The target was an MmcQ-like protein from Actinomycetes, with this sequence: MTDRPDVPDPWIDRLDATLTAFPECYQERAWTGVRWSVRGSTVAHVFGGEDGRFRITFRAEPDELHALEHLGEPYFRAGWGANVVGMLLAEGTDWQELTELLTDSYCIQAPGALAALVERGPAEMSSDR

The starting binder was this nanobody, numbered sequentially along its chain: QLQLVESGGGLVQPGGSLRLSCEASGFTIAGFKMAWYRQAPGKQRELVAFIFASGSAHYADSVKGRFTISRDNAKNTVYLQMNSLRPEDTAIYYCAKLVWDAGGRASWYWGKGTPVTVSS

Structure prediction before any mutation:
Amino acid sequence: MTDRPDVPDPWIDRLDATLTAFPECYQERAWTGVRWSVRGSTVAHVFGGEDGRFRITFRAEPDELHALEHLGEPYFRAGWGANVVGMLLAEGTDWQELTELLTDSYCIQAPGALAALVERGPAEMSSDR
Amino acid sequence: QLQLVESGGGLVQPGGSLRLSCEASGFTIAGFKMAWYRQAPGKQRELVAFIFASGSAHYADSVKGRFTISRDNAKNTVYLQMNSLRPEDTAIYYCAKLVWDAGGRASWYWGKGTPVTVSS
């Protein structure tokens, strides 16, 4: 097994506080690193790579995935054609930016009823349009 | 009803500057990430700039260093300052917001666009 660094506990704790605040979202161990899931669907997965860098992967809709991939680092496509995007994590990571993206990933992966509890967006989402 | 209204486009010489505005109504931008896209004739829309609710901004390589996206939450407005304009920047520029349906599916909601022509 090639050495992959363990994700620092403070980062896991921060991610856990964010992710487990979503309805029915729970932490579980992965073969590498830690993941968070809702009803069996993975919302986020944080792990160390063989390059010594840390990363978190999450879901994005195709248009958002395209936008993030186009921006380049810290974003990358973790794809095999899937809707999975990655973000490299470092000391300078913008955690508010990441929280916005993880909220989107949760809403994609969760059943509509649970996602609706989080997607309190502009009036157009609750209007009859 | 959600609306995004772009303005500030026009005809400008290469090397010139324009400031685009996107005024939002029907929602407050403060909690949402916003984007600028552009579409040149015969081409697909492409990302220009992306700004998170926190104010963190990201740019396509083709505009990095020349364009600045910003937000004024009090005015419910997003801006794109475009400097050192080139003929290849000629496009219709669109303000965009991700919207989510009840099933959790996201899509971009687009403004009407504002045309920018950079003519030598």

All the structures and binding effects described here were computed rather than measured, so they may be mistaken.

The first design made two edits in the binder's CDR2, S to G at position 54 and S to D at position 56, and predicted binding was far weaker. S54 had rested against the target's Q96, and S56 had formed a hydrogen bond with the target's E97. The edited nanobody could not be placed reliably. An aspartate beside E97 would probably be repelled, and glycine may have loosened the loop, but the two effects could not be separated.

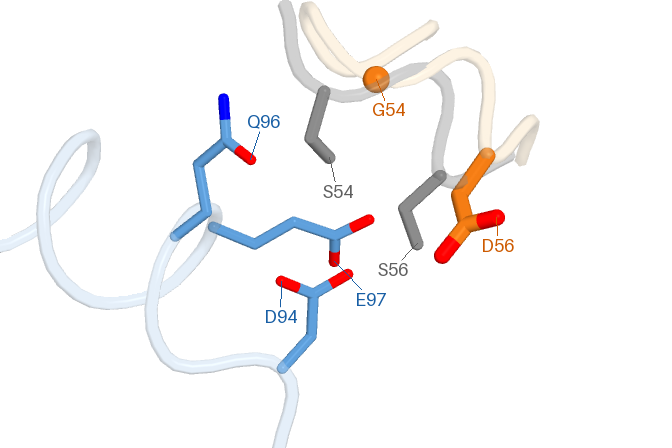
S to G at position 54 and S to D at position 56, with old side chains in gray, new ones in orange, and target residues D94, Q96 and E97 in blue. The close-ups each come from a single predicted structure, whose polar contacts are dashed; the text follows the consensus of the predictions, so the two can differ.

Further along CDR2, H to N at position 58 gave a design expected to be a weaker binder than the start. The histidine had lain against the target's L71 and E97 and hydrogen-bonded to the latter. With asparagine, no dependable binding arrangement emerged. The smaller amide may have been unable to reach both the hydrophobic leucine and the acid.

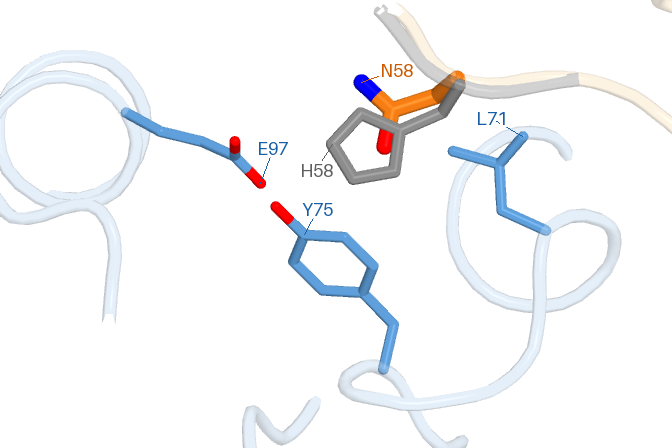
H to N at position 58, overlaid on the earlier design's pose, with target residues L71, Y75 and E97.

Next came K to R at position 33 in CDR1 with S to R at position 107 in CDR3, and predicted binding became far stronger. K33 had formed salt bridges with the target's E64 and D104. R33 kept both and added the target's E100, plausibly because arginine's broad charged tip can engage several acids at once. R107 only grazed the target's D63, where serine had made no lasting contact. Elsewhere, the binder's L47 gained a backbone hydrogen bond to the target's H70, and its S54 and S56 reached the target's D94. Neither edit could be credited alone, and both went forward in the best design so far.

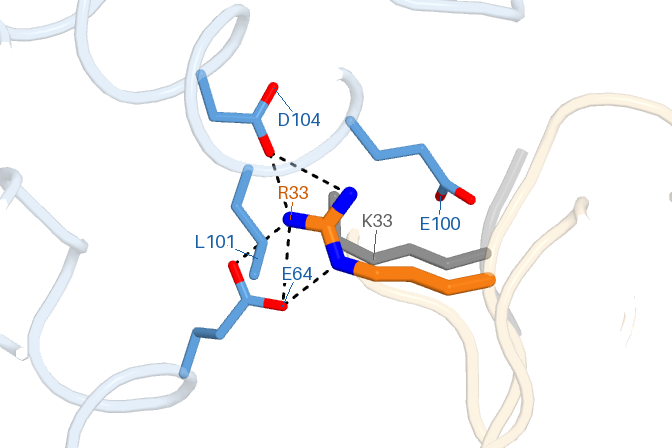
K to R at position 33, with target residues E64, E100, L101 and D104.

In CDR3, W to Y at position 100 together with R to S at position 107 made predicted binding weaker. The tryptophan had spread across the target's E61, D104, I108 and R120. Tyrosine covered less, touching R120 and hydrogen-bonding to D104. S107 brushed the target's D63, as arginine had. The cost could have come from the smaller ring or from removing a positive charge near an acidic surface. Neither edit was kept.

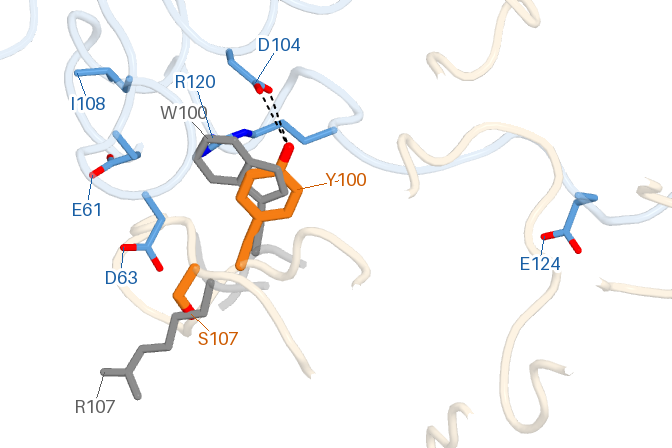
W to Y at position 100 and R to S at position 107, with target residues E61, D63, D104, I108, R120 and E124.

A design combining F to K at position 32 in CDR1 and A to D at position 106 in CDR3 was expected to be a weaker binder. F32 had lain over the target's G121 and P122, whereas lysine only skimmed its E124. A106 had touched the target's E61 and made a backbone hydrogen bond to it, but aspartate held no stable contact, and the whole nanobody shifted. An aromatic ring likely suited the proline surface better, and an acid was probably unwelcome beside E61.

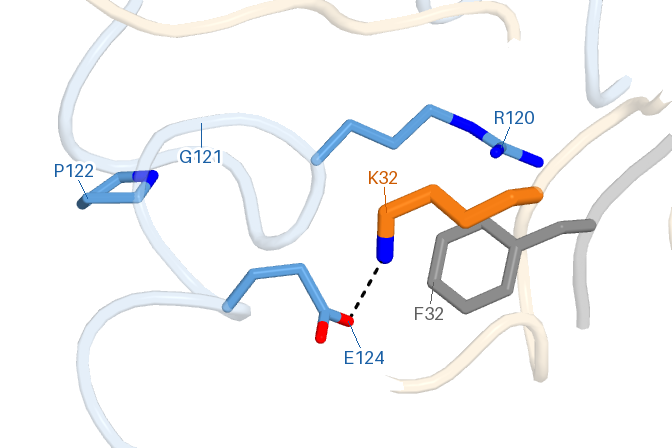
F to K at position 32, with target residues R120, G121, P122 and E124.

With the single CDR2 edit F to Q at position 52, predicted binding was much weaker. The phenylalanine had nestled against E97, E100 and L101 on a target helix, and the glutamine design had no trustworthy placement. Even glutamates offer nonpolar carbons beneath their charged tips. Together with the leucine, these probably made a seat for the ring that a flexible, polar side chain filled poorly.

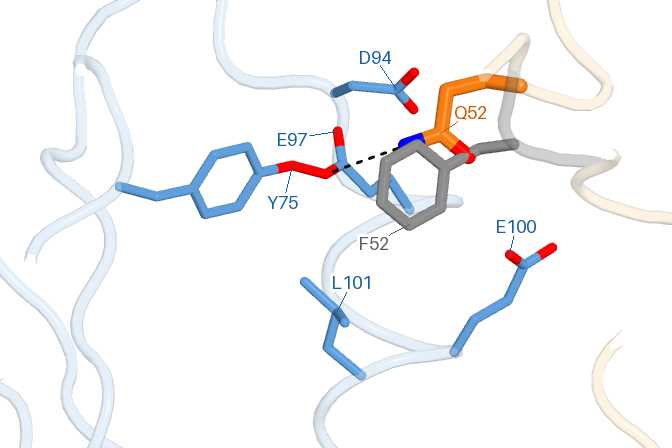
F to Q at position 52, with target residues Y75, D94, E97, E100 and L101.

Back in CDR1, R to F at position 33 produced what was expected to be a far weaker binder. Arginine had bridged the target's E64, E100 and D104, and without it the nanobody's position became uncertain. Phenylalanine supplied bulk but no charge. Since both lysine and arginine had formed salt bridges here, this acidic cluster appeared to need a positive partner.

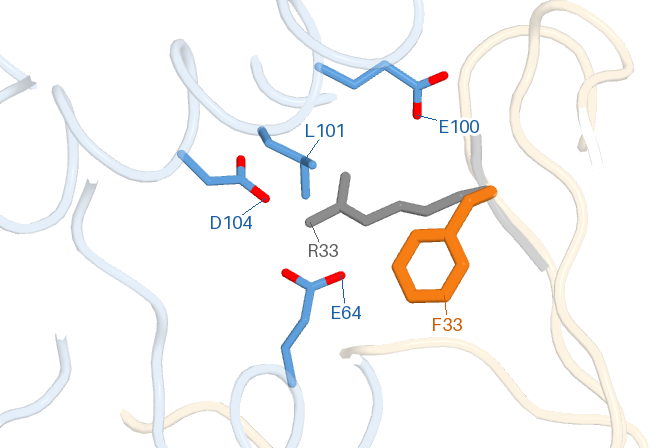
R to F at position 33, overlaid on the earlier design's pose, with target residues E64, E100, L101 and D104.

The next design paired F to Y at position 27 in CDR1 with H to R at position 58 in CDR2, and its predicted binding was stronger. F27 had only brushed the target's P122, while Y27 settled against its E124. R58 stayed against the target's L71 and P74 and replaced histidine's hydrogen bond to the target's E97 with a salt bridge. Arginine seemed suited to this mixed patch, offering a long stem and a charged tip, although either edit could have supplied the gain. This became the best design so far.

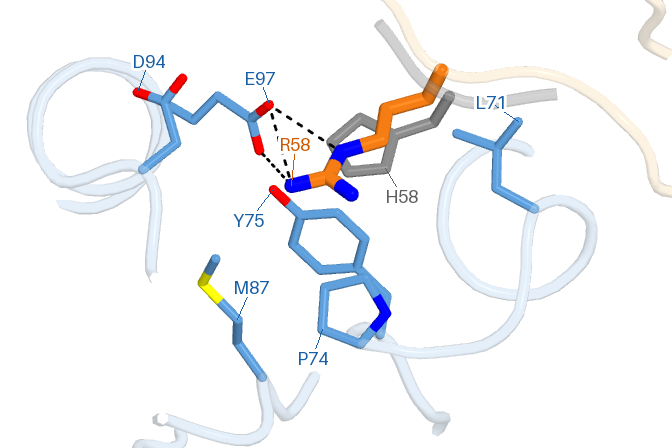
H to R at position 58, with target residues L71, P74, Y75, M87, D94 and E97.

F to H at position 32, along with A to S at position 53 in CDR2, left predicted binding weaker. F32 had been resting on the target's P122 and E124, both of which histidine scarcely reached. S53 preserved alanine's backbone hydrogen bond to the target's E100 and added another bond to it. That addition may have been worth less than the lost ring contact, consistent with the earlier design that put lysine at position 32.

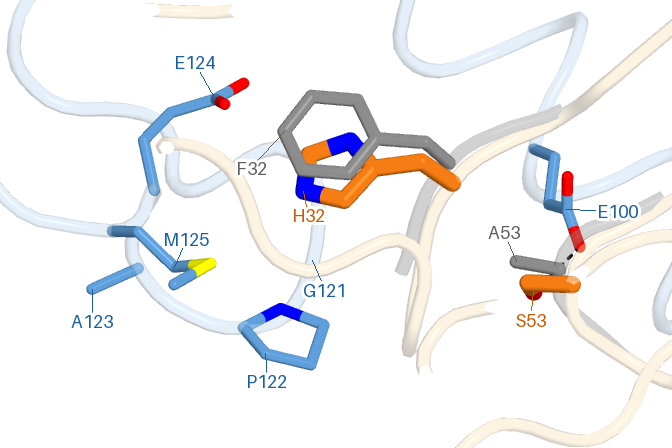
F to H at position 32 and A to S at position 53, with target residues E100 and G121 through M125.

After G to E at position 104 in CDR3, predicted binding was essentially unchanged. Glycine had made glancing contact with the target's R120, and glutamate made equally slight contact with the target's E61. The side chain probably lay too near the edge of the interface for its charge to matter much. The best design so far kept its glycine.

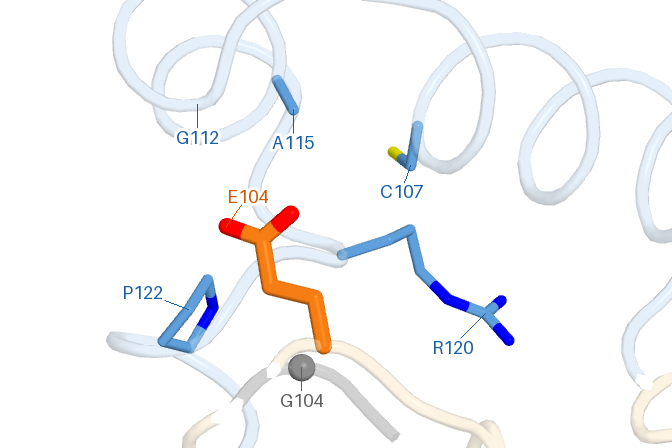
G to E at position 104, with target residues C107, G112, A115, R120 and P122.

Two edits, G to N at position 31 in CDR1 and R to N at position 58, led to far weaker predicted binding. Position 31 remained marginal, grazing the target's G121 and now P122 as well. N58 still touched the target's L71 but lost arginine's contact with P74 and its salt bridge to E97. That loss was the likelier cause, since asparagine at position 58 had already fared poorly alone.

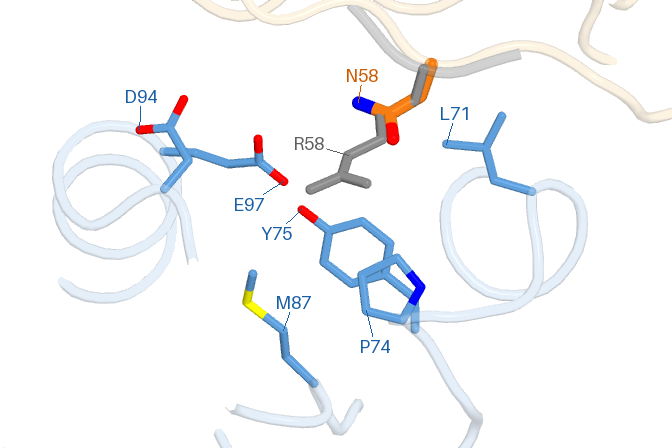
R to N at position 58, with target residues L71, P74, Y75, M87, D94 and E97.

With R to P at position 33 and R to H at position 58, the nanobody was expected to be a much weaker binder, and it could not be positioned with confidence. The edits removed the arginines that had paired with the target's E64, E100 and D104 on one side and E97 on the other. Histidine had been workable at position 58 before, so suspicion fell mainly on proline, which lacks charge and constrains the backbone.

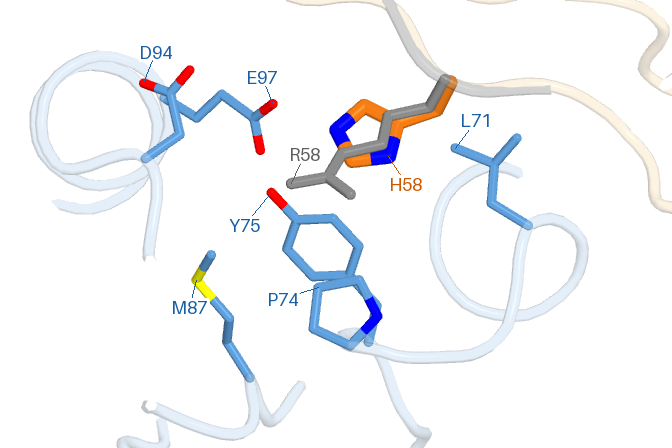
R to H at position 58, overlaid on the earlier design's pose, with target residues L71, P74, Y75, M87, D94 and E97.

W to Y at position 100 then returned on its own, and predicted binding was stronger. Tryptophan had leaned on the target's E61, D104 and R120. Tyrosine retained the latter two and hydrogen-bonded to D104, its hydroxyl a natural partner for an acid. Nearby, the binder's G104 gained a backbone hydrogen bond to the target's R120, and the binder's R105 met the target's E61. This hinted that losing R107 had hurt the earlier tyrosine design, though positions 27 and 58 had also changed since then. Y100 joined the best design so far.

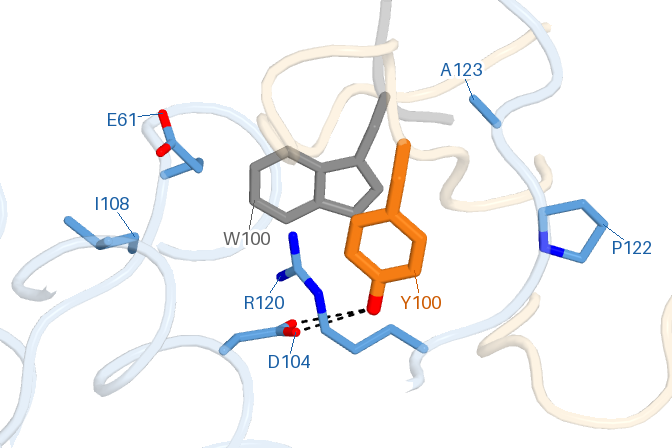
W to Y at position 100, with target residues E61, D104, I108, R120, P122 and A123.

At the base of CDR3, K to H at position 97 gave weaker predicted binding. Neither residue touched the target consistently, so direct contacts did not explain the result. Elsewhere, the binder's R33 came close to the like-charged target R120, while its L47 and F50 lost packing against the target's H70 and A67, respectively. The lysine may have helped indirectly, through loop shape or overall charge, and it stayed.

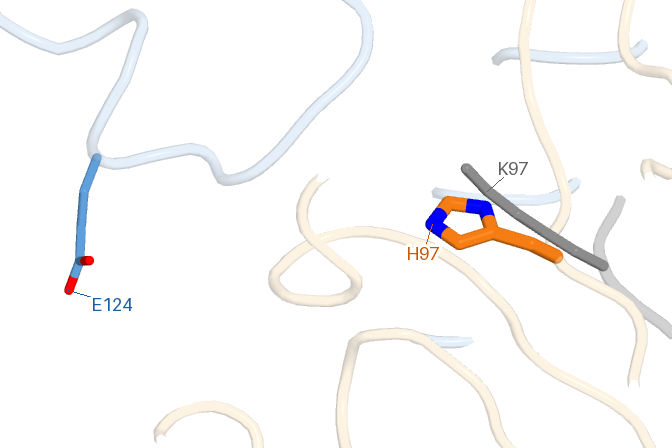
K to H at position 97, with target residue E124.

A design carrying Y to F at position 27 and A to G at position 106 was expected to be a weaker binder. Y27 had rested against the target's E124, but phenylalanine found no lasting partner. Glycine only skimmed the target's E61, where alanine had sat snugly. Removing a hydroxyl and a methyl group apparently loosened two small contacts, though their shares in the outcome were unknown.

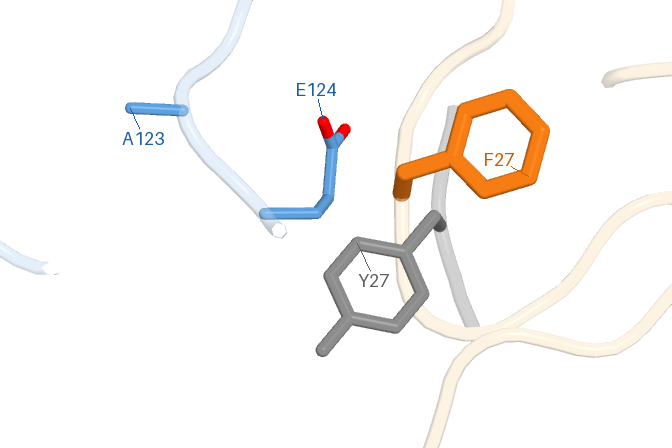
Y to F at position 27, with target residues A123 and E124.

The best design overall therefore carried F to Y at position 27, K to R at position 33, H to R at position 58, W to Y at position 100 and S to R at position 107. Its interface was modelled with confidence, and it was expected to be a far stronger binder than the start.

Its sequence was: QLQLVESGGGLVQPGGSLRLSCEASGYTIAGFRMAWYRQAPGKQRELVAFIFASGSARYADSVKGRFTISRDNAKNTVYLQMNSLRPEDTAIYYCAKLVYDAGGRARWYWGKGTPVTVSS

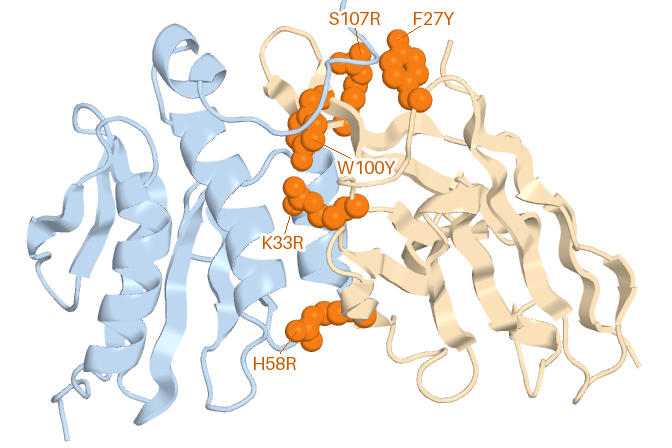
The whole final complex, with the target in pale blue, the binder in pale orange, and side chains that differ from the start as orange spheres.

So what did this target want from a binder? The predictions favored long, positive side chains facing its acidic helices: arginine at binder position 33 for the target's E64, E100 and D104, and arginine at position 58 for its E97 and neighboring hydrophobic patch. They also favored aromatic rings, with the binder's F52 on the helix bearing L101, F32 over the target's G121 and P122, and Y100 bonded to the target's D104. The binder's L47 and F50, never edited, covered the target's A67 and L71, while its serines at 54 and 56 supplied hydrogen bonds.

The binder's K97 appeared worth keeping, as did Y27, A106 and R107, although those three were only edited in pairs. The predictions disfavored designs that removed the positive charge at 33, shortened the side chain at 58, put polar residues in place of the phenylalanines at 32 or 52, or set acids at 56 or 106 against the target's own.